The target is a PRC-barrel domain-containing protein from a Euryarchaeota archaeon.

Target sequence: MAKILAKNLTNKRVMLTDGSELGIVYNVIMESKTGELLYLMVKPNSFVDTSKYKNQDNYLLIPFNAVRAAKDYAIVDKKMMTGSDFD

Starting antibody Fv, with the heavy chain (HC) and light chain (LC) each numbered sequentially: VH: QVQLVQSGAEVKKPGASVKVSCKASGYTFTNYMYTWVRQAPGQGLEWMGWIIAHDGGTNYAQRLQGRVTMTTDTSTSTAYMELRSLRSDDTAVYYCARRSLRPGSEDRKYGPPWGQGTLVTVSS VL: DIQMTQSPSSLSASVGDRVTITCRASQSIDDDLNWYQQKPGKAPKLLISAASSLQSGVPSRFSGSGSGTDFTLTISSLQPDDFATYYCQQPDVLSSTFGQGTKLEIK

Structure prediction before any mutation:
Amino acid sequence: MAKILAKNLTNKRVMLTDGSELGIVYNVIMESKTGELLYLMVKPNSFVDTSKYKNQDNYLLIPFNAVRAAKDYAIVDKKMMTGSDFD
Amino acid sequence: QVQLVQSGAEVKKPGASVKVSCKASGYTFTNYMYTWVRQAPGQGLEWMGWIIAHDGGTNYAQRLQGRVTMTTDTSTSTAYMELRSLRSDDTAVYYCARRSLRPGSEDRKYGPPWGQGTLVTVSS
Amino acid sequence: DIQMTQSPSSLSASVGDRVTITCRASQSIDDDLNWYQQKPGKAPKLLISAASSLQSGVPSRFSGSGSGTDFTLTISSLQPDDFATYYCQQPDVLSSTFGQGTKLEIK
Repeated sequence: MAKILAKNLTNKRVMLTDGSELGIVYNVIMESKTGELLYLMVKPNSFVDTSKYKNQDNYLLIPFNAVRAAKDYAIVDKKMMTGSDFD
Repeated sequence: QVQLVQSGAEVKKPGASVKVSCKASGYTFTNYMYTWVRQAPGQGLEWMGWIIAHDGGTNYAQRLQGRVTMTTDTSTSTAYMELRSLRSDDTAVYYCARRSLRPGSEDRKYGPPWGQGTLVTVSS
Repeated sequence: DIQMTQSPSSLSASVGDRVTITCRASQSIDDDLNWYQQKPGKAPKLLISAASSLQSGVPSRFSGSGSGTDFTLTISSLQPDDFATYYCQQPDVLSSTFGQGTKLEIK
């Protein structure tokens, strides 16, 4: 796993492994006590139905461990988006 | 009316390069991903990679990394695939196909349209 | 990379027969599986996406099923127009792979 500067994720376009574009990385959510990176916070494209995904304040919350590659795009494993863990 | 038209057949020697064009018409070129797939004579289909027209982002098959370059020219609605350092086992029909960038069932498939294919023959 | 293995590599069948072609993925791909038909000298034609979604204009005698690692393409009553080679594909954008193909010959 290569090192990635967190600021380099900001403004990357987000694509699922099925080729669909979801939006643009707005921010990263970290666990304050451990420093663990929990989520990419993604500003969704206008045609994305946010109710299908974990979300907060109209941002998508994508599990950080679902990121498969971060070259030209942040490519996210679609299979890791299917869990319902909203509370 | 919605179509992809590819450049004509090419004959090349080993070590040369080839650049195949794929011209789109009948729709908004920049809304799509363009995928390249090749097929050696009598063989199956091999994925080569893709380019996204609106920002030029690419992803290439691992075995072709370093030899392939995909580009677009938005002013002519044309995608390009260049393969360098050609070998005899690069002899194939090369296809382009578009792929939707929108969420849903359309986001999983190549085409329609597919280009008609471009035969590239590499022989000494 | 995810390997896609088709079976059989070739088969012969008569008009009216029920034909089944299988595709196995080396790891789970859920329902991310496409089926293509290809006739000599032509580009592949998409028949089925998402394992079971029949494409517009494709005859209803074609159907697909499966999830996980094991998938099937079925032609319920074979027609002369169905002579072709059939390919499965997993279309992951990081690395897409095709099965090796199944050549269907009509007797």

All structures and binding effects described here are computed, not measured.

What does HC Leu101→Ile do in CDR-H3, where the leucine rests against target Glu21 and shares a backbone hydrogen bond with it?

Result: Predicted binding is essentially unchanged, so the starting design remains the current lead. Isoleucine keeps both interactions, probably because it is similar in size and the bond uses only main-chain atoms.

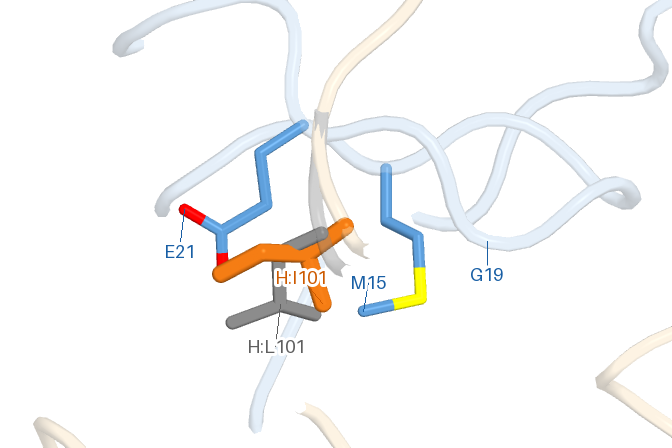
HC Leu101→Ile, with the old side chain gray, the new one orange, and target Met15, Gly19 and Glu21 blue. The close-ups each come from a single predicted structure, whose polar contacts are dashed; some don't hold up in repeat predictions, and the text doesn't count them.

LC Val93 in CDR-L3 touches target Met15, Thr17 and Ile75, and its backbone hydrogen-bonds to that of Thr17. How does LC Val93→Leu fare?

Result: Predicted binding is weaker. Leucine keeps these contacts and adds target Gly19, but HC Met33 and HC Trp50 lose target Met15, and HC His54 loses its hydrogen bond to target Glu21. The longer side chain may shift the fit of the HC.

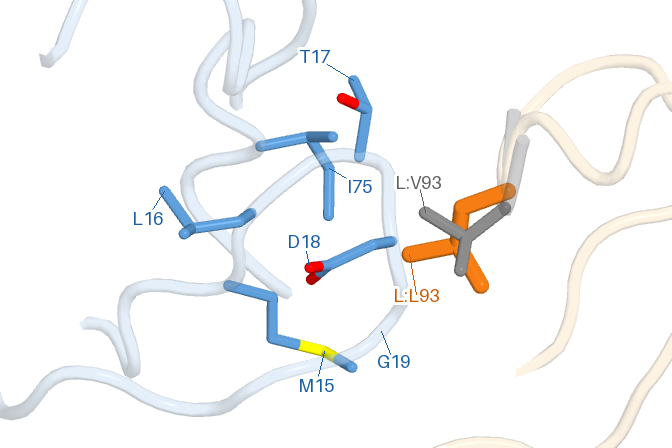
LC Val93→Leu beside target Met15, Thr17, Gly19 and Ile75.

What follows from HC Arg102→Thr, at a CDR-H3 position that lies against target Phe47?

Result: Computed binding stays about level, and the mutation is not kept. Threonine gives up Phe47 and only grazes target Ser20, suggesting that the ring contact is not essential.

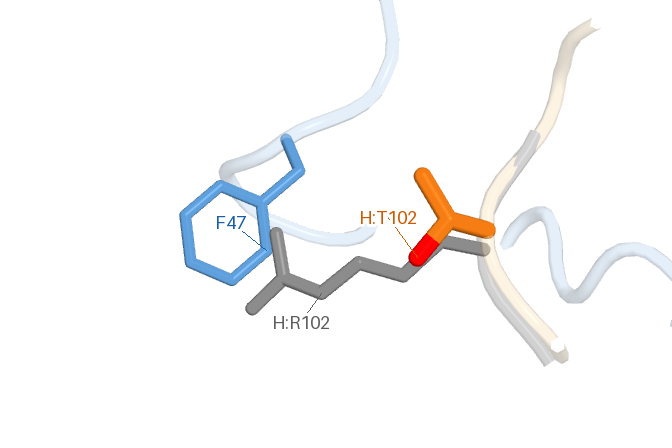
HC Arg102→Thr with target Phe47.

HC Arg99, also in CDR-H3, hydrogen-bonds to the backbone of target Asp18. What is the effect of HC Arg99→Lys?

Result: Predicted binding is stronger, and this variant becomes the current lead. Lysine preserves the charge and the hydrogen bond, while LC Val93 loses contact with target Met15 and Ile75. A compact amine may suit the site better than a broad guanidinium group, but the contacts do not explain the gain.

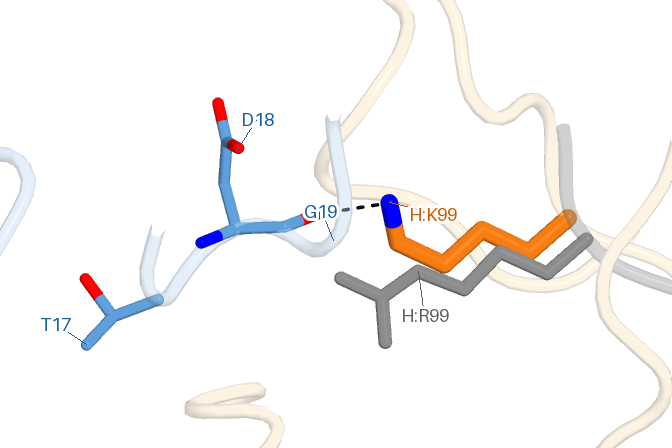
HC Arg99→Lys near target Thr17, Asp18 and Gly19.

In CDR-H2, HC Asp55 forms a salt bridge with target Arg13, hydrogen-bonds to target Tyr73 and sits near the like-charged target Glu21, while HC Asn59 brushes target Lys71. What does HC Asp55→Phe/HC Asn59→Leu do?

Result: Predicted binding hardly moves, and neither mutation is adopted. Phenylalanine lies against target Arg13, Asp72 and Tyr73, and leucine just reaches target Ile75. HC Trp50 also meets Ile75, while HC His54 stops packing against Glu21. The new packing may roughly offset the lost polar bonds.

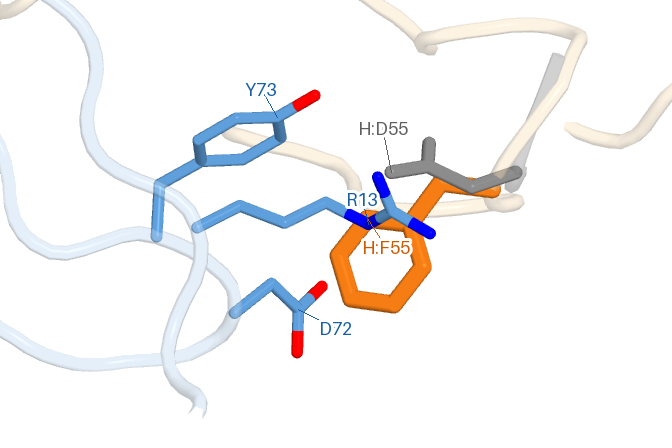
HC Asp55→Phe among target Arg13, Asp72 and Tyr73.

HC Met33 in CDR-H1 presses against target Met15. How does the design respond to HC Met33→Ile?

Result: Computed binding goes down sharply. The complex cannot be modelled reliably, so the new contacts are unknown. Methionine's long, flexible side chain may reach Met15 in a way that branched isoleucine cannot.

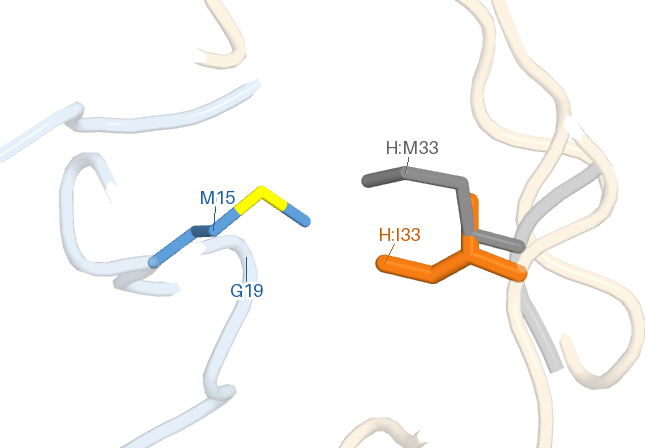
HC Met33→Ile with target Met15 and Gly19.

What happens with LC Leu94→Phe in CDR-L3, where the leucine contacts target Arg68 and Ile75?

Result: The mutation is expected to hurt binding. Phenylalanine keeps Ile75 but trades Arg68 for target Lys71, and LC Val93 picks up target Met15 and Gly19. The flat ring probably fits this strand surface less well than leucine.

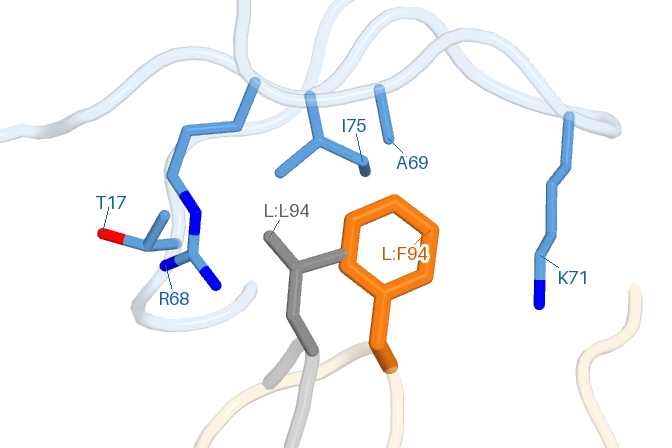
LC Leu94→Phe beside target Arg68, Lys71 and Ile75.

How does HC Arg102→Ser fare, replacing the arginine that leans on target Phe47?

Result: Predicted binding is reduced. Serine loses Phe47 and makes only glancing contact with target Ser20. Threonine does the same without a penalty, so the contacts do not account for the difference.

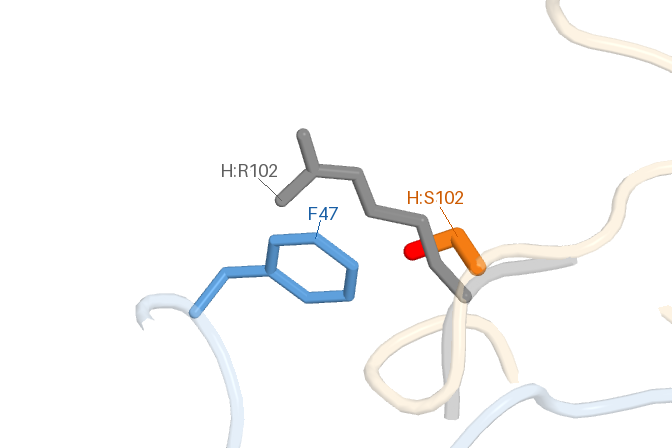
HC Arg102→Ser with target Phe47.

In the current lead, LC Val93 touches target Thr17 and Asp18 and retains its backbone bond to Thr17. What does LC Val93→Thr do?

Result: It is predicted to impair binding, although threonine keeps those contacts, reaches target Gly19 and adds a hydrogen bond to the Thr17 backbone. The two side chains have similar shapes, so the new bond may not repay the cost of taking a hydroxyl out of water.

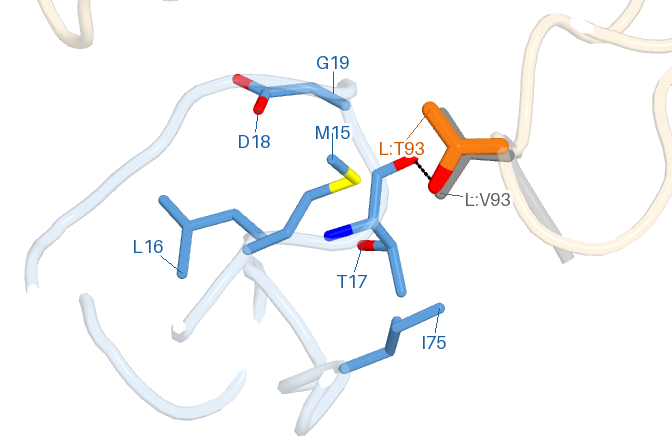
LC Val93→Thr near target Thr17, Asp18 and Gly19.

The backbone of HC Thr58 in CDR-H2 hydrogen-bonds to target Asp72. What comes of HC Thr58→Ile?

Result: Predicted binding is about the same, and the current lead stands. The bond persists, presumably because it does not depend on the side chain.

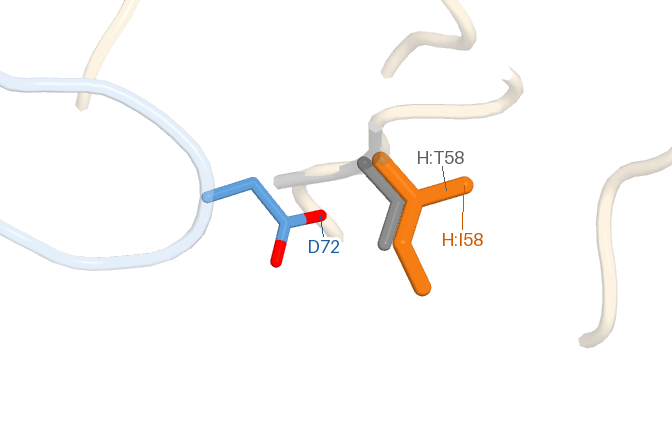
HC Thr58→Ile with target Asp72.

HC Trp50 in CDR-H2 lies against target Met15 and Tyr73. What is the effect of HC Trp50→Ile?

Result: Predicted binding is far weaker, and no trustworthy bound arrangement emerges. Isoleucine is hydrophobic too, but is probably too small to cover the surface that the indole ring spans.

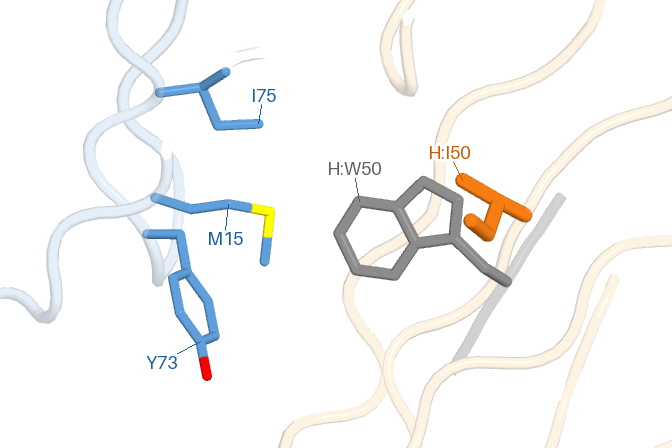
HC Trp50→Ile with target Met15, Tyr73 and Ile75.

What does the charge reversal HC Arg102→Asp do at the contact with target Phe47?

Result: Computed binding goes down. Aspartate only skims target Ser20, and both it and neighbouring HC Pro103 are out of contact with Phe47. This wider loss of packing may contribute to the decline.

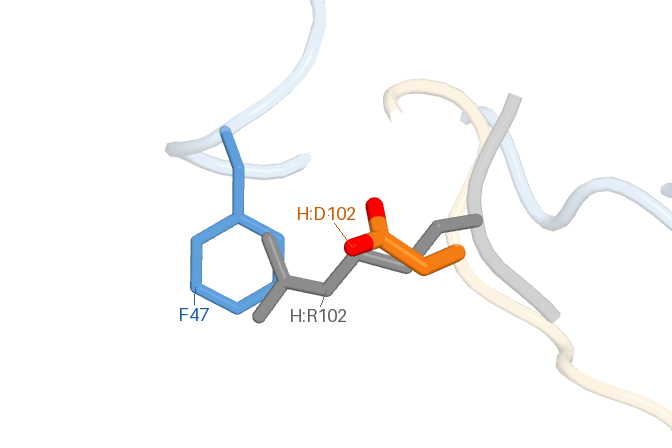
HC Arg102→Asp with target Phe47.

How does HC Arg102→Trp fare, putting an aromatic ring where arginine meets target Phe47?

Result: This mutation is expected to hurt binding. Tryptophan keeps the Phe47 contact, LC Asp32 gains a salt bridge to target Lys78, LC Leu94 reaches target Ala69, and HC Arg108 no longer sits near the like charge of Lys78. These changes look favorable and leave the outcome unexplained.

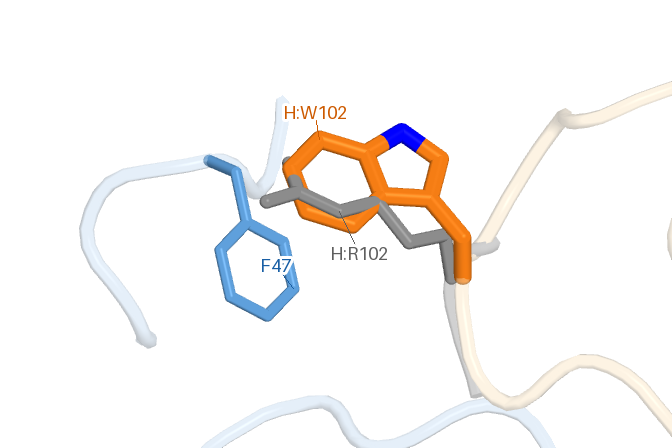
HC Arg102→Trp with target Phe47.

HC Asp55 bonds to target Arg13 and Tyr73 close to the negative target Glu21, and its CDR-H2 neighbour HC Gly57 scarcely reaches target Asp72 and Tyr73. What follows from HC Asp55→Asn/HC Gly57→His?

Result: Predicted binding is improved, and both mutations join HC Lys99 in the current lead. Asparagine keeps the Tyr73 hydrogen bond, shedding both the salt bridge and the like-charge pairing. Histidine hydrogen-bonds to Asp72 and rests against it and Tyr73, while HC Trp50 loses Tyr73. Filling the space beside glycine and easing repulsion could each help, but neither mutation is tested alone.

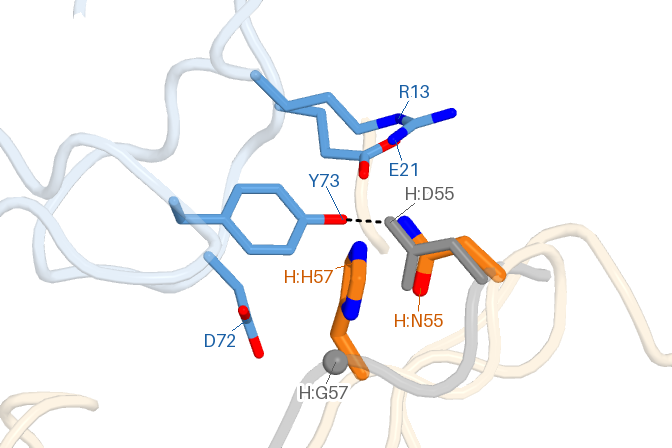
HC Asp55→Asn/HC Gly57→His among target Arg13, Glu21, Asp72 and Tyr73.

LC Val93 now touches target Thr17, Asp18 and Ile75, with its backbone bond to Thr17 intact. What does LC Val93→Leu do in this setting?

Result: Computed binding drops steeply. Leucine touches target Thr17, Asp18 and Gly19 but loses Ile75 and the backbone bond, and HC Trp50 loses target Met15. That last loss occurs in both leucine variants, suggesting that extra bulk here disturbs HC packing.

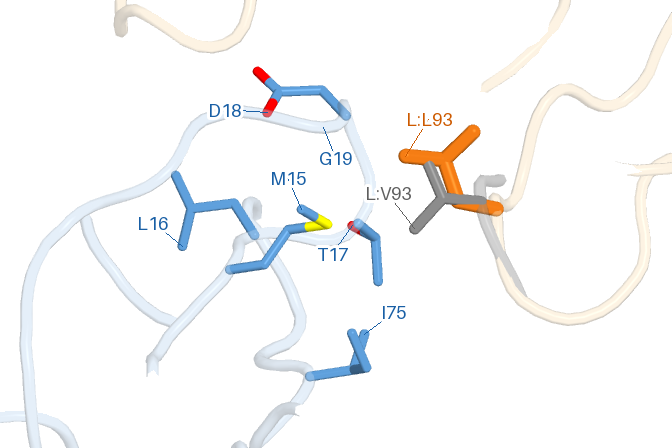
LC Val93→Leu beside target Met15, Thr17, Asp18, Gly19 and Ile75.

HC Asn55 hydrogen-bonds to target Tyr73, whereas LC Asp31 in CDR-L1 has no consistent partner on the target. How does HC Asn55→Ser/LC Asp31→Trp fare?

Result: The pair is predicted to impair binding. Serine makes only marginal contact with Tyr73, as does tryptophan with target Lys79. The lost hydrogen bond is a plausible cause, though the two effects cannot be separated.

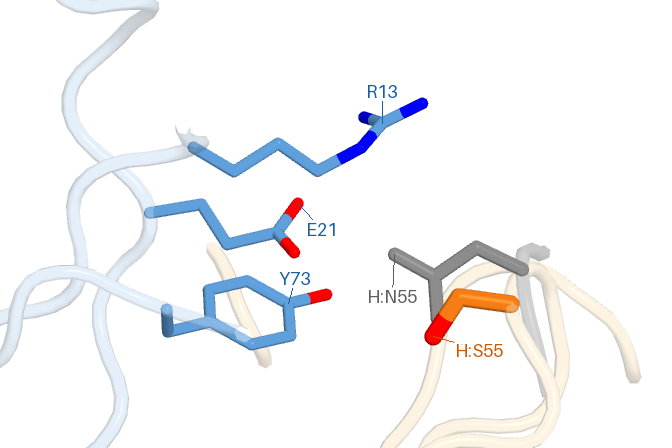
HC Asn55→Ser near target Arg13, Glu21 and Tyr73.

HC Ile52 in CDR-H2 contacts target Met15 and Tyr73. What is the effect of HC Ile52→Val?

Result: Computed binding goes up, making this variant the current lead. Valine keeps Tyr73 and lets go of Met15, while HC Trp50 regains Tyr73. Removing one carbon may leave room for the two rings to settle together.

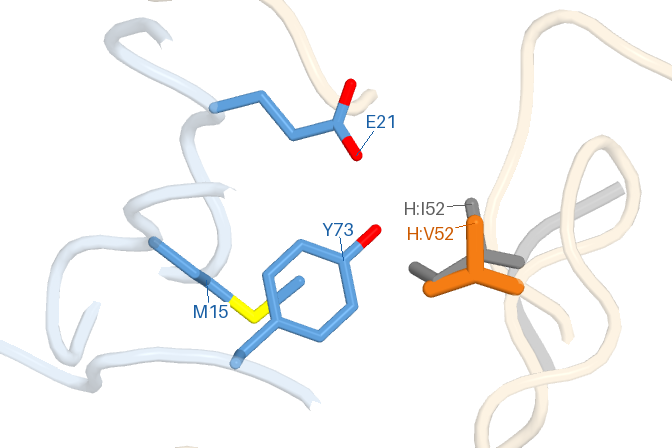
HC Ile52→Val with target Met15, Glu21 and Tyr73.

The best design overall carries HC Ile52→Val/HC Asp55→Asn/HC Gly57→His/HC Arg99→Lys with the LC unchanged, and its predicted binding is far stronger than that of the starting design.

Final sequence: VH: QVQLVQSGAEVKKPGASVKVSCKASGYTFTNYMYTWVRQAPGQGLEWMGWIVAHNGHTNYAQRLQGRVTMTTDTSTSTAYMELRSLRSDDTAVYYCARKSLRPGSEDRKYGPPWGQGTLVTVSS VL: DIQMTQSPSSLSASVGDRVTITCRASQSIDDDLNWYQQKPGKAPKLLISAASSLQSGVPSRFSGSGSGTDFTLTISSLQPDDFATYYCQQPDVLSSTFGQGTKLEIK

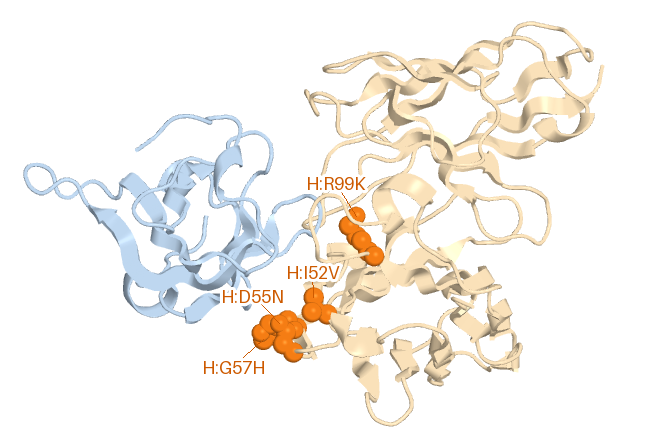
The whole final complex, with the target pale blue, the binder pale orange and the side chains that differ from the start as orange spheres.

The predictions favor a binder that covers target Met15 and Tyr73 with closely fitted hydrophobic side chains: flexible methionine at HC 33, broad tryptophan at HC 50 and small valine at HC 52. Beside them, they favor asparagine at HC 55 together with histidine at HC 57, hydrogen-bonding to target Tyr73 and Asp72 respectively.

Along the target loop from Thr17 to Glu21, the modelled interface relies on hydrogen bonds to the target backbone from LC 93, HC 99 and HC 101. Compact, nonpolar valine is preferred at LC 93 and lysine at HC 99, while leucine or isoleucine serves at HC 101. Leucine at LC 94 suits target Arg68 and Ile75. At HC 102, near target Phe47, arginine and threonine do about equally well.

The predictions argue most strongly against isoleucine at HC 33 or HC 50 and leucine at LC 93. They also disfavor threonine at LC 93, phenylalanine at LC 94, and serine, aspartate or tryptophan at HC 102. Several of these add contacts, so on this surface a side chain's fit appears to matter more than how much it touches.